Tuning a minibinder against an IS3 family transposase

The target is an IS3 family transposase from Streptomyces, and the sequence used here may be just one domain of it. The site lies near its N-terminus, on a mostly helical surface where leucines and a valine sit among charged side chains and histidines.

Target sequence: MSELYRLIHAEKANHPITLLCRVLHVARSSYYAWREGETARRKRQAADDALAHEITVLHIASRRTYGVPRIHAELRRLGR

Starting binder, 84 residues: MSPELREARVRFGEFLEARERNASNAVRFRMARRFARALSRFSRAGGTRAEFIAGLRPQAEVMPDPDAELDALYSLLARLARQQ

Backbone model:
């Protein structure tokens, strides 16, 4: 079912949604319900990805701070 | 008529028939994929949108707005063909 909705969604800029639903014999209300759910899923995924990225960055920074004293000293020498 | 155009029209008729009999979404999507593959072959053989649509007007006369519906169907199925 979602395959037909994705097809309609991909073509929406070129044709009215009502027409796309009619030609594929898909209820317009079903398409909109699917689209609302997709928007919510995308927002949730983006938030999860941003959190995962932040955790990864903090983890890397933590390991570099404690595990690489030589690099820290070298940066001070070059940057100072 | 070219073999590619003939096949594309046969697959179009299969899709329309599945839609008219209210076949399951799985069956309708399968017919749409078969048609999309035939349309891809037609396009690679030099076939054009206008050429395909013009030959379908008799089949489309039962549609409420044949020109708009055929144009939308062509666009949807051409997109599906690019995704295959």
């Amino acid at each position: 079912m979602s395959e037909l909705y994705r097809l309609i969604h991909a073509e929406k800029a070129n044709h009215p949604i009502t027409l796309l639903c009619r030609v594929l014999h898909v209820a317009r209300s079903s398409y909109y319900a699917w689209r609302e759910g997709e928007t919510a899923r995308r927002k949730r995924q983006a938030a999860d990805d941003a959190l995962a990225h932040e955790i990864t960055v903090l983890h890397i920074a933590s390991r570099r701070t404690y595990g690489v004293p030589r690099i820290h000293a070298e940066l001070r020498r070059l940057g100072r | 008529m070219s073999p590619e155009l003939r096949e594309a029209r046969v697959r179009f008729g299969e899709f329309l028939e599945a839609r008219e009999r209210n076949a399951s979404n799985a069956v309708r999507f399968r017919m749409a994929r078969r048609f999309a593959r035939a349309l891809s072959r037609f396009s690679r053989a030099g076939g054009t949108r206008a050429e395909f649509i013009a030959g379908l007007r008799p089949q489309a006369e039962v549609m409420p707005d044949p020109d708009a519906e055929l144009d939308a169907l062509y666009s949807l199925l051409a997109r599906l063909a690019r995704q295959q």

All structures and outcomes here are computed, so they are predictions of binding and none is a measurement. Each mutant is compared with the template, meaning the best design so far.

At the start, the binder's helix 4 lays Ala72, Leu73 and Leu76 against a patch that includes target Leu7, Leu19, Leu20, Val23 and Leu24. Helix 2 brings Asn25 and Phe29 to the target's N-terminal end, and helix 1 contributes Phe15 and Arg19. Swaps always refer to binder positions.

The first mutant is A72K, and it comes out far behind in the prediction. The binder's Ala72 sits against target His15, Leu19 and Val23, and with lysine there the model cannot place the binder reliably. A long, charged side chain probably has too little room in this largely nonpolar spot.

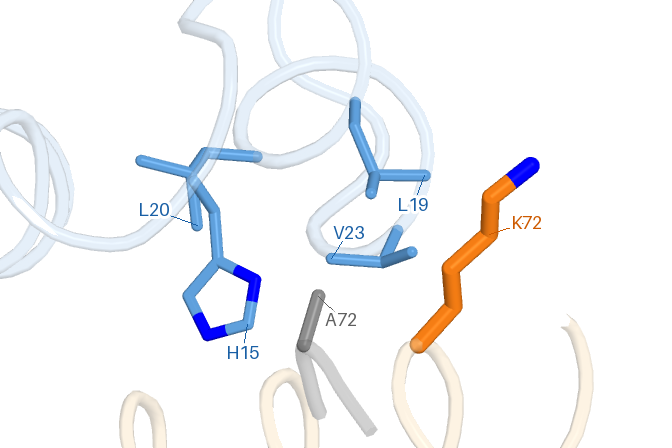
A72K overlaid on the template's pose near target His15, Leu19, Leu20 and Val23, with the old side chain gray, the new one orange and target residues blue. Dashes in these pictures mark polar contacts in a single prediction; the text follows the consensus of the predictions, so the two can differ.

With N25W/S75K/Q83I, computed binding drops sharply. In the template, Asn25 touches target Met1 and Leu4, Ser75 hydrogen bonds to target His15, and Gln83 has no lasting contact. No dependable complex emerges. Bulky tryptophan or the loss of the serine hydroxyl could be responsible, but the swaps cannot be separated.

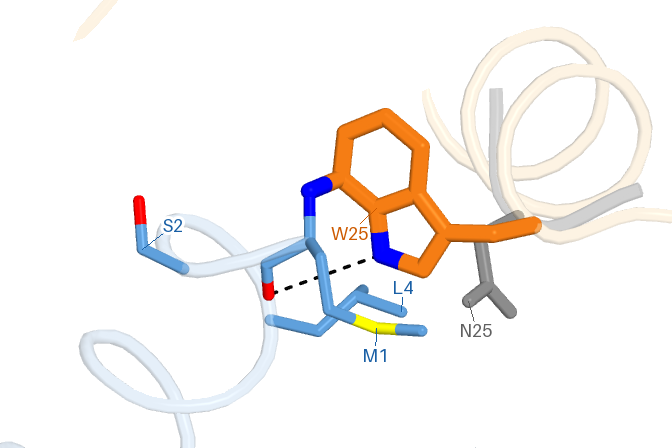
N25W beside target Met1, Ser2 and Leu4.

Next is N25Y/F29N/R79V, where the modelled interface deteriorates. The binding mode becomes uncertain, so only the old contacts offer clues. Asparagine gives up the ring that binder Phe29 rests on target Glu3 and Leu4. Valine cannot reproduce Arg79's salt bridge to target Glu11 or its hydrogen bond to the backbone of target Ala10. Either loss might matter, and the tyrosine's share is unknown.

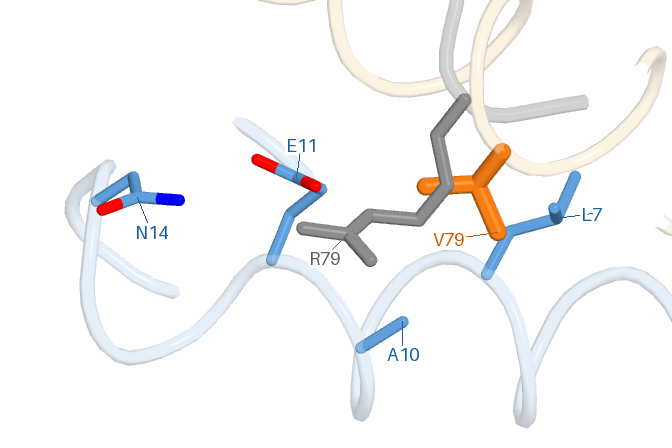
R79V with target Leu7, Ala10, Glu11 and Asn14.

A72Q falls a long way behind in the prediction. Again there is no convincing placement to replace the alanine's fit against target His15, Leu19 and Val23. Glutamine is neutral, so charge alone is unlikely to explain the lysine result. Both side chains are longer and more polar than alanine, which suggests a preference for something small and nonpolar.

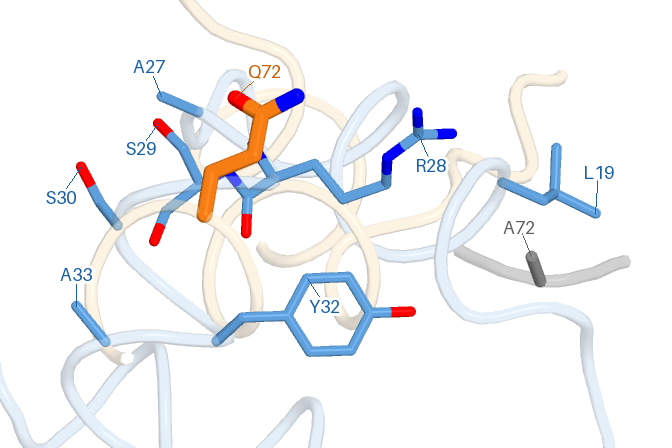
A72Q overlaid on the template's pose, with target Leu19 and nearby residues including Ala27, Ser30 and Tyr32.

For N25E, computed binding goes up substantially, and this mutant becomes the template. The asparagine touched target Met1 and Leu4, whereas the glutamate keeps Leu4 and hydrogen bonds to target Tyr5. Its extra methylene plausibly helps it reach the tyrosine. Helix 4 also gains contacts, including Ala68 with target Leu19 and Leu76 with target Val23, while binder Arg19 loses a backbone hydrogen bond to target His25. The benefit may therefore reflect better seating overall.

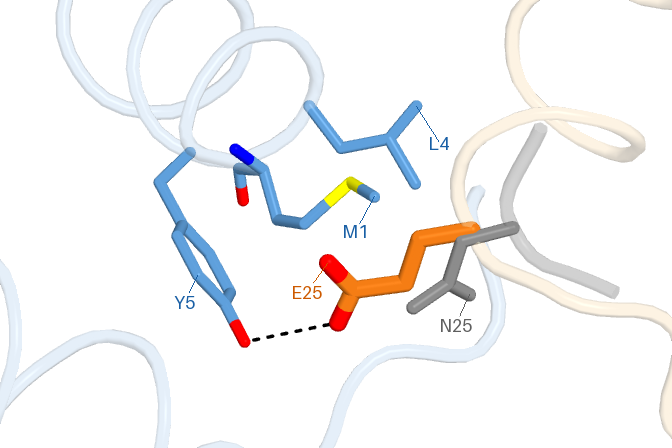
N25E among target Met1, Leu4 and Tyr5.

F29H makes the modelled interface deteriorate badly. Histidine still lies against target Glu3 and Leu4, and even adds a hydrogen bond to Glu3. Elsewhere, though, binder Glu25 loses its bond to target Tyr5, Arg28 loses its bond to the backbone of target Leu24, and Ala68 leaves target Leu19. A polar ring seems a poor partner for Leu4 and may shift the whole binder.

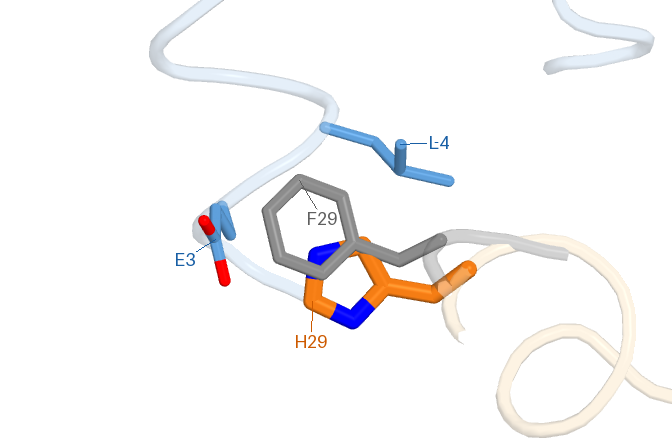
F29H next to target Glu3 and Leu4.

The mutant R19E/E25N/L76A ends up far behind in the prediction, with no trustworthy binding mode. It undoes the helpful glutamate and reverses the charge of binder Arg19, which lies against target His25. It also trims Leu76, which spans target Leu7, Glu11, Leu20, Val23 and Leu24. Alanine would likely leave a hole there, although that swap is not isolated.

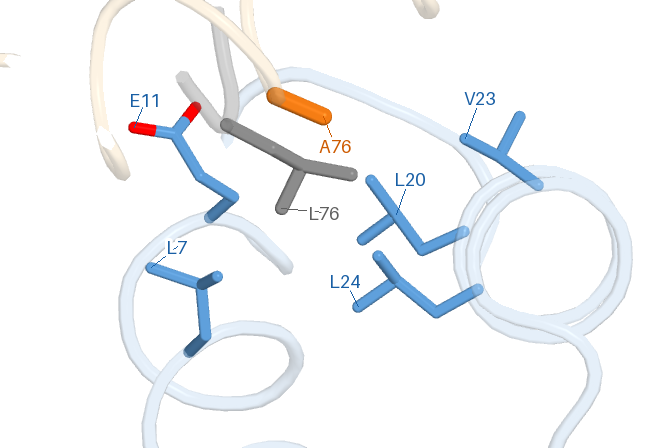
L76A overlaid on the template's pose, facing target Leu7, Glu11, Leu20, Val23 and Leu24.

With R28K, computed binding goes down. Like the arginine, lysine hydrogen bonds to the backbone of target Leu24 and His25, and it adds contact with target Leu4. Binder Arg19 regains its backbone bond to target His25, but Ser75 loses packing against target His15 and Leu76 against target Val23. The local contacts do not explain the drop, though a looser helix 4 might.

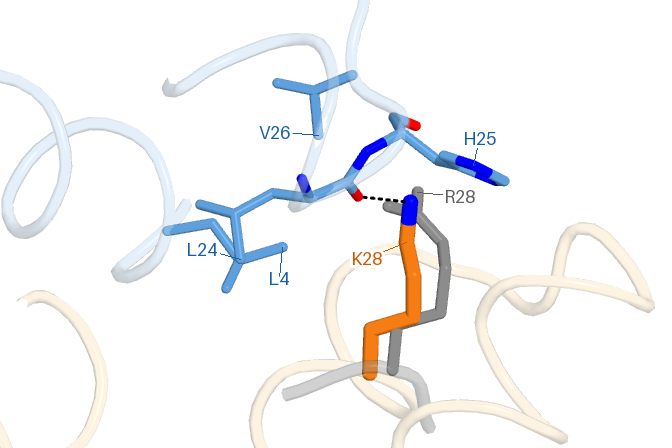
R28K near target Leu4, Leu24, His25 and Val26.

E25Q/R28F/A32L comes out ahead in the prediction and takes over as the template. Gln25 gives up the hydrogen bond to target Tyr5 and rests against target Met1 and Leu4. Phe28 trades the arginine's backbone hydrogen bonds for nonpolar contact with target Leu4 and Leu24. Leu32 reaches target Leu24, where alanine had no steady contact, and binder Phe15 shifts from that leucine to target Val23. Better burial of the target's leucines is a reasonable explanation, but the credit belongs to the swaps as a group.

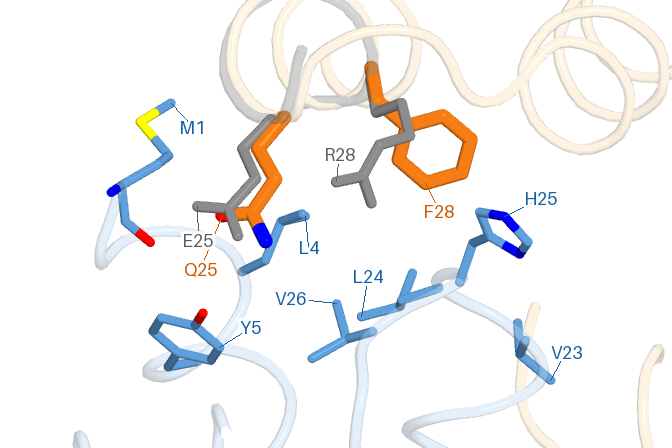
R28F and E25Q with target Met1, Leu4, Tyr5, Leu24 and His25.

Under Q25M/E69P/L73S, the modelled interface deteriorates severely and the binder's position becomes unclear. Binder Glu69 and Leu73 both touched target Val23. Proline can disrupt helix 4, and serine removes most of the leucine's greasy surface. These look likelier causes than methionine beside target Met1 and Leu4, but that is only an inference.

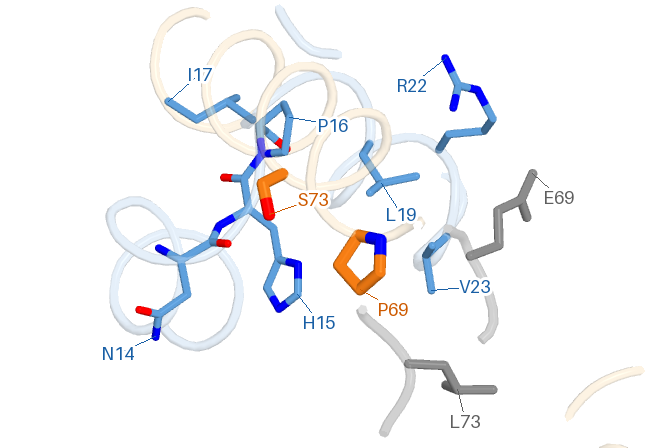
E69P and L73S overlaid on the template's pose near target His15, Leu19, Arg22 and Val23.

L76H sends computed binding steeply down. The leucine sat amid target Leu7, Leu20, Val23 and Leu24, and no reliable complex is found with histidine in its place. This time the swap stands alone, which gives direct evidence that the position matters. A flat, polar ring probably fits poorly among those aliphatic side chains.

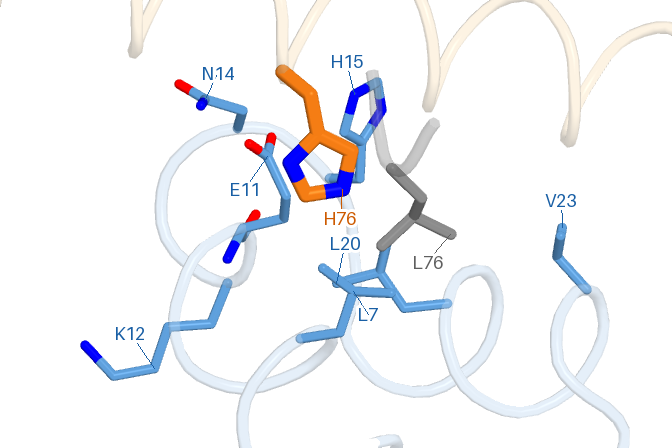
L76H overlaid on the template's pose, with target Leu7, Glu11, His15, Leu20 and Val23.

F29L finishes about level in the prediction, so the template stays. Leucine keeps the contacts with target Glu3 and Leu4 and drops the one with target Met1. Taken with the histidine result on the earlier template, this suggests that the position needs hydrophobic character more than a ring.

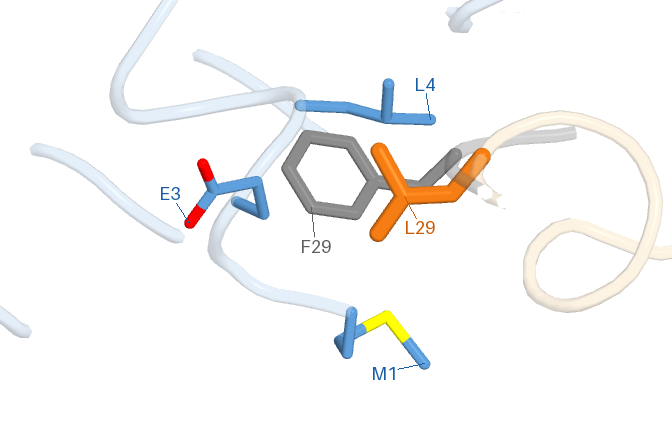
F29L beside target Met1, Glu3 and Leu4.

After A68W, computed binding is essentially unchanged, and the swap is not kept. Tryptophan touches target Leu19 just as alanine did, and binder Asp65 gains a salt bridge to target Arg22. The large ring finds no new partner, so it probably sits at an open edge of the interface.

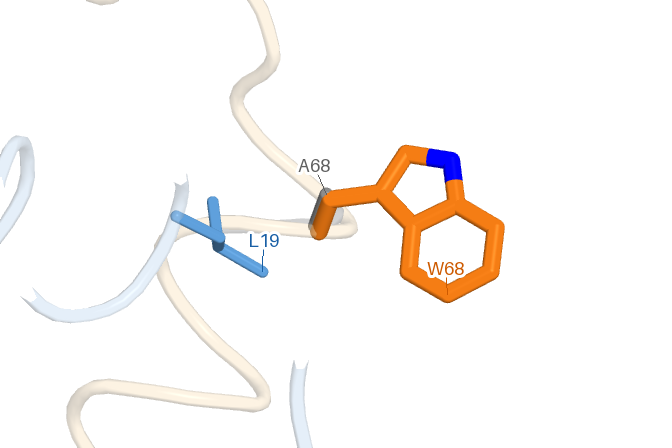
A68W against target Leu19.

Q25Y leaves the modelled interface about as good as before, and glutamine is retained. Tyrosine keeps the contacts with target Met1 and Leu4 and adds hydrogen bonds to the Met1 backbone and to target Glu3. Binder Arg79 meanwhile loses some packing against target Glu11. Exposed hydrogen bonds compete with water and may add little. This tolerance also makes tyrosine a weaker suspect in N25Y/F29N/R79V, although the template differs.

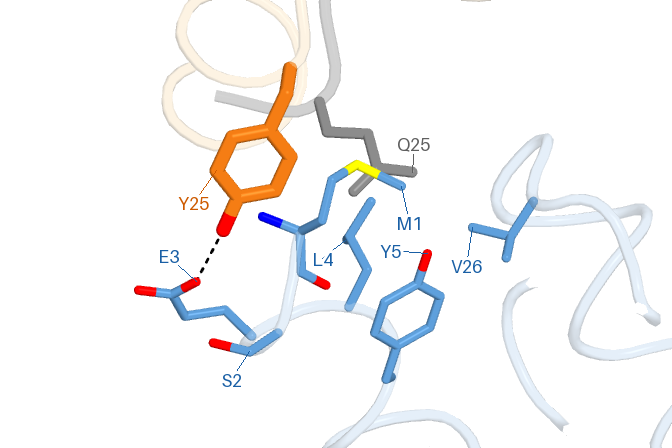
Q25Y with target Met1, Glu3, Leu4 and Tyr5.

F28K comes out neither ahead nor behind in the prediction, and phenylalanine stays. Lysine keeps contact with target Leu4 and exchanges packing on target Leu24 for hydrogen bonds to the backbone of Leu24 and His25. Binder Phe15 returns to target Leu24 and Gln25 bonds to target Tyr5, while Asn22 loses its bond to target His25 and Leu76 leaves target Val23. Lysine trailed arginine earlier yet matches phenylalanine here, so the ring looks dispensable. Gln25 or Leu32 may account for more of that group's gain.

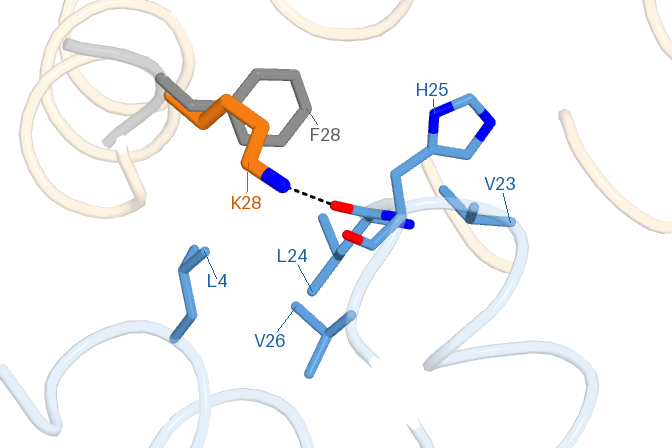
F28K near target Leu4, Val23, Leu24 and His25.

With F28S/L73E/L80A, computed binding falls heavily and no arrangement is predicted with confidence. The original side chains covered target Leu4 and Leu24, Val23, and Leu7 respectively. Serine and alanine shrink that cover, while glutamate puts a charge beside the valine. The cumulative loss of nonpolar contact is a plausible cause.

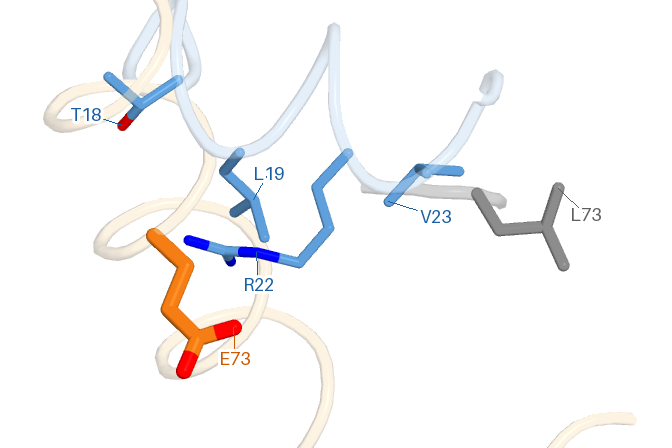
L73E overlaid on the template's pose near target Thr18, Leu19, Arg22 and Val23.

R19I makes no clear difference to the modelled interface and is not carried forward. Isoleucine still touches target His25 but cannot make the arginine's hydrogen bond to the backbone of target Val23. Binder Asn22 also loses its bond to target His25, and Leu76 its contact with target Val23. None of these seems essential here.

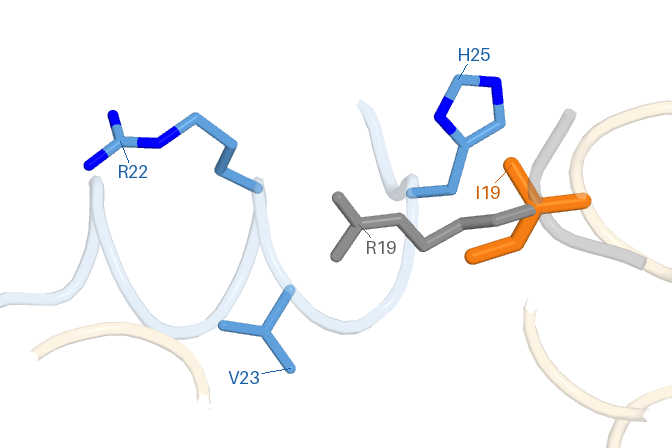
R19I with target Arg22, Val23 and His25.

For L80V, computed binding holds about steady, leaving the template as it is. Valine maintains the contact with target Leu7, binder Phe29 now reaches that residue too, and Glu69 picks up target Leu19. A slightly smaller hydrophobic side chain appears sufficient.

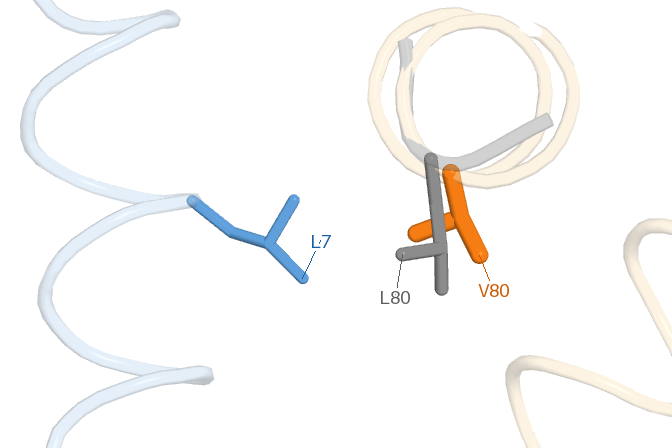
L80V against target Leu7.

The best design overall is the E25Q/R28F/A32L mutant, which differs from the start by N25Q/R28F/A32L. Its interface is modelled with confidence, and its predicted binding is far better than the starting binder's.

Final sequence: MSPELREARVRFGEFLEARERNASQAVFFRMLRRFARALSRFSRAGGTRAEFIAGLRPQAEVMPDPDAELDALYSLLARLARQQ

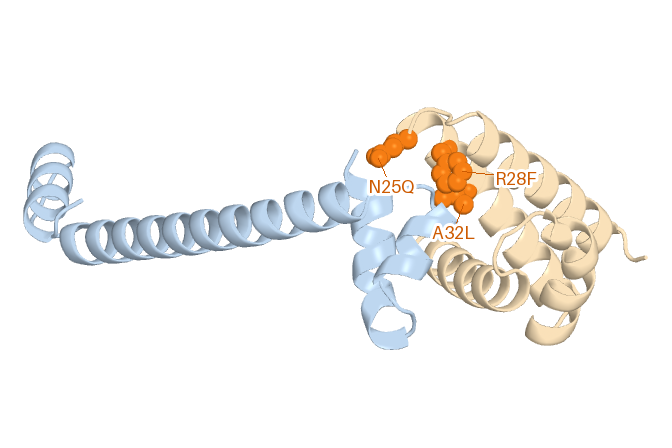
The whole final complex, with the target pale blue, the binder pale orange and the side chains that differ from the start as orange spheres.

For this target, the predictions favor close nonpolar packing at the center of the site. On binder helix 4, that means a small alanine at 72 against target His15 and Leu19, and leucine at 76 among target Leu7, Leu20, Val23 and Leu24. Leu73, Ser75 and Arg79 are sensible to keep for their contacts with target Val23, His15 and Glu11, though they were only changed in combinations.

On helix 2, the predictions favor phenylalanine or leucine at 29 beside target Leu4. At 25, glutamate beats asparagine, and glutamine or tyrosine serves in the final setting, where Leu32 covers target Leu24 and position 28 accepts phenylalanine or lysine. Binder positions 19, 68 and 80 tolerate the single swaps tried. Avoid long polar side chains at 72, histidine at 29 or 76, and stripping several hydrophobic contacts at once. An extra hydrogen bond or salt bridge does not by itself ensure better predicted binding.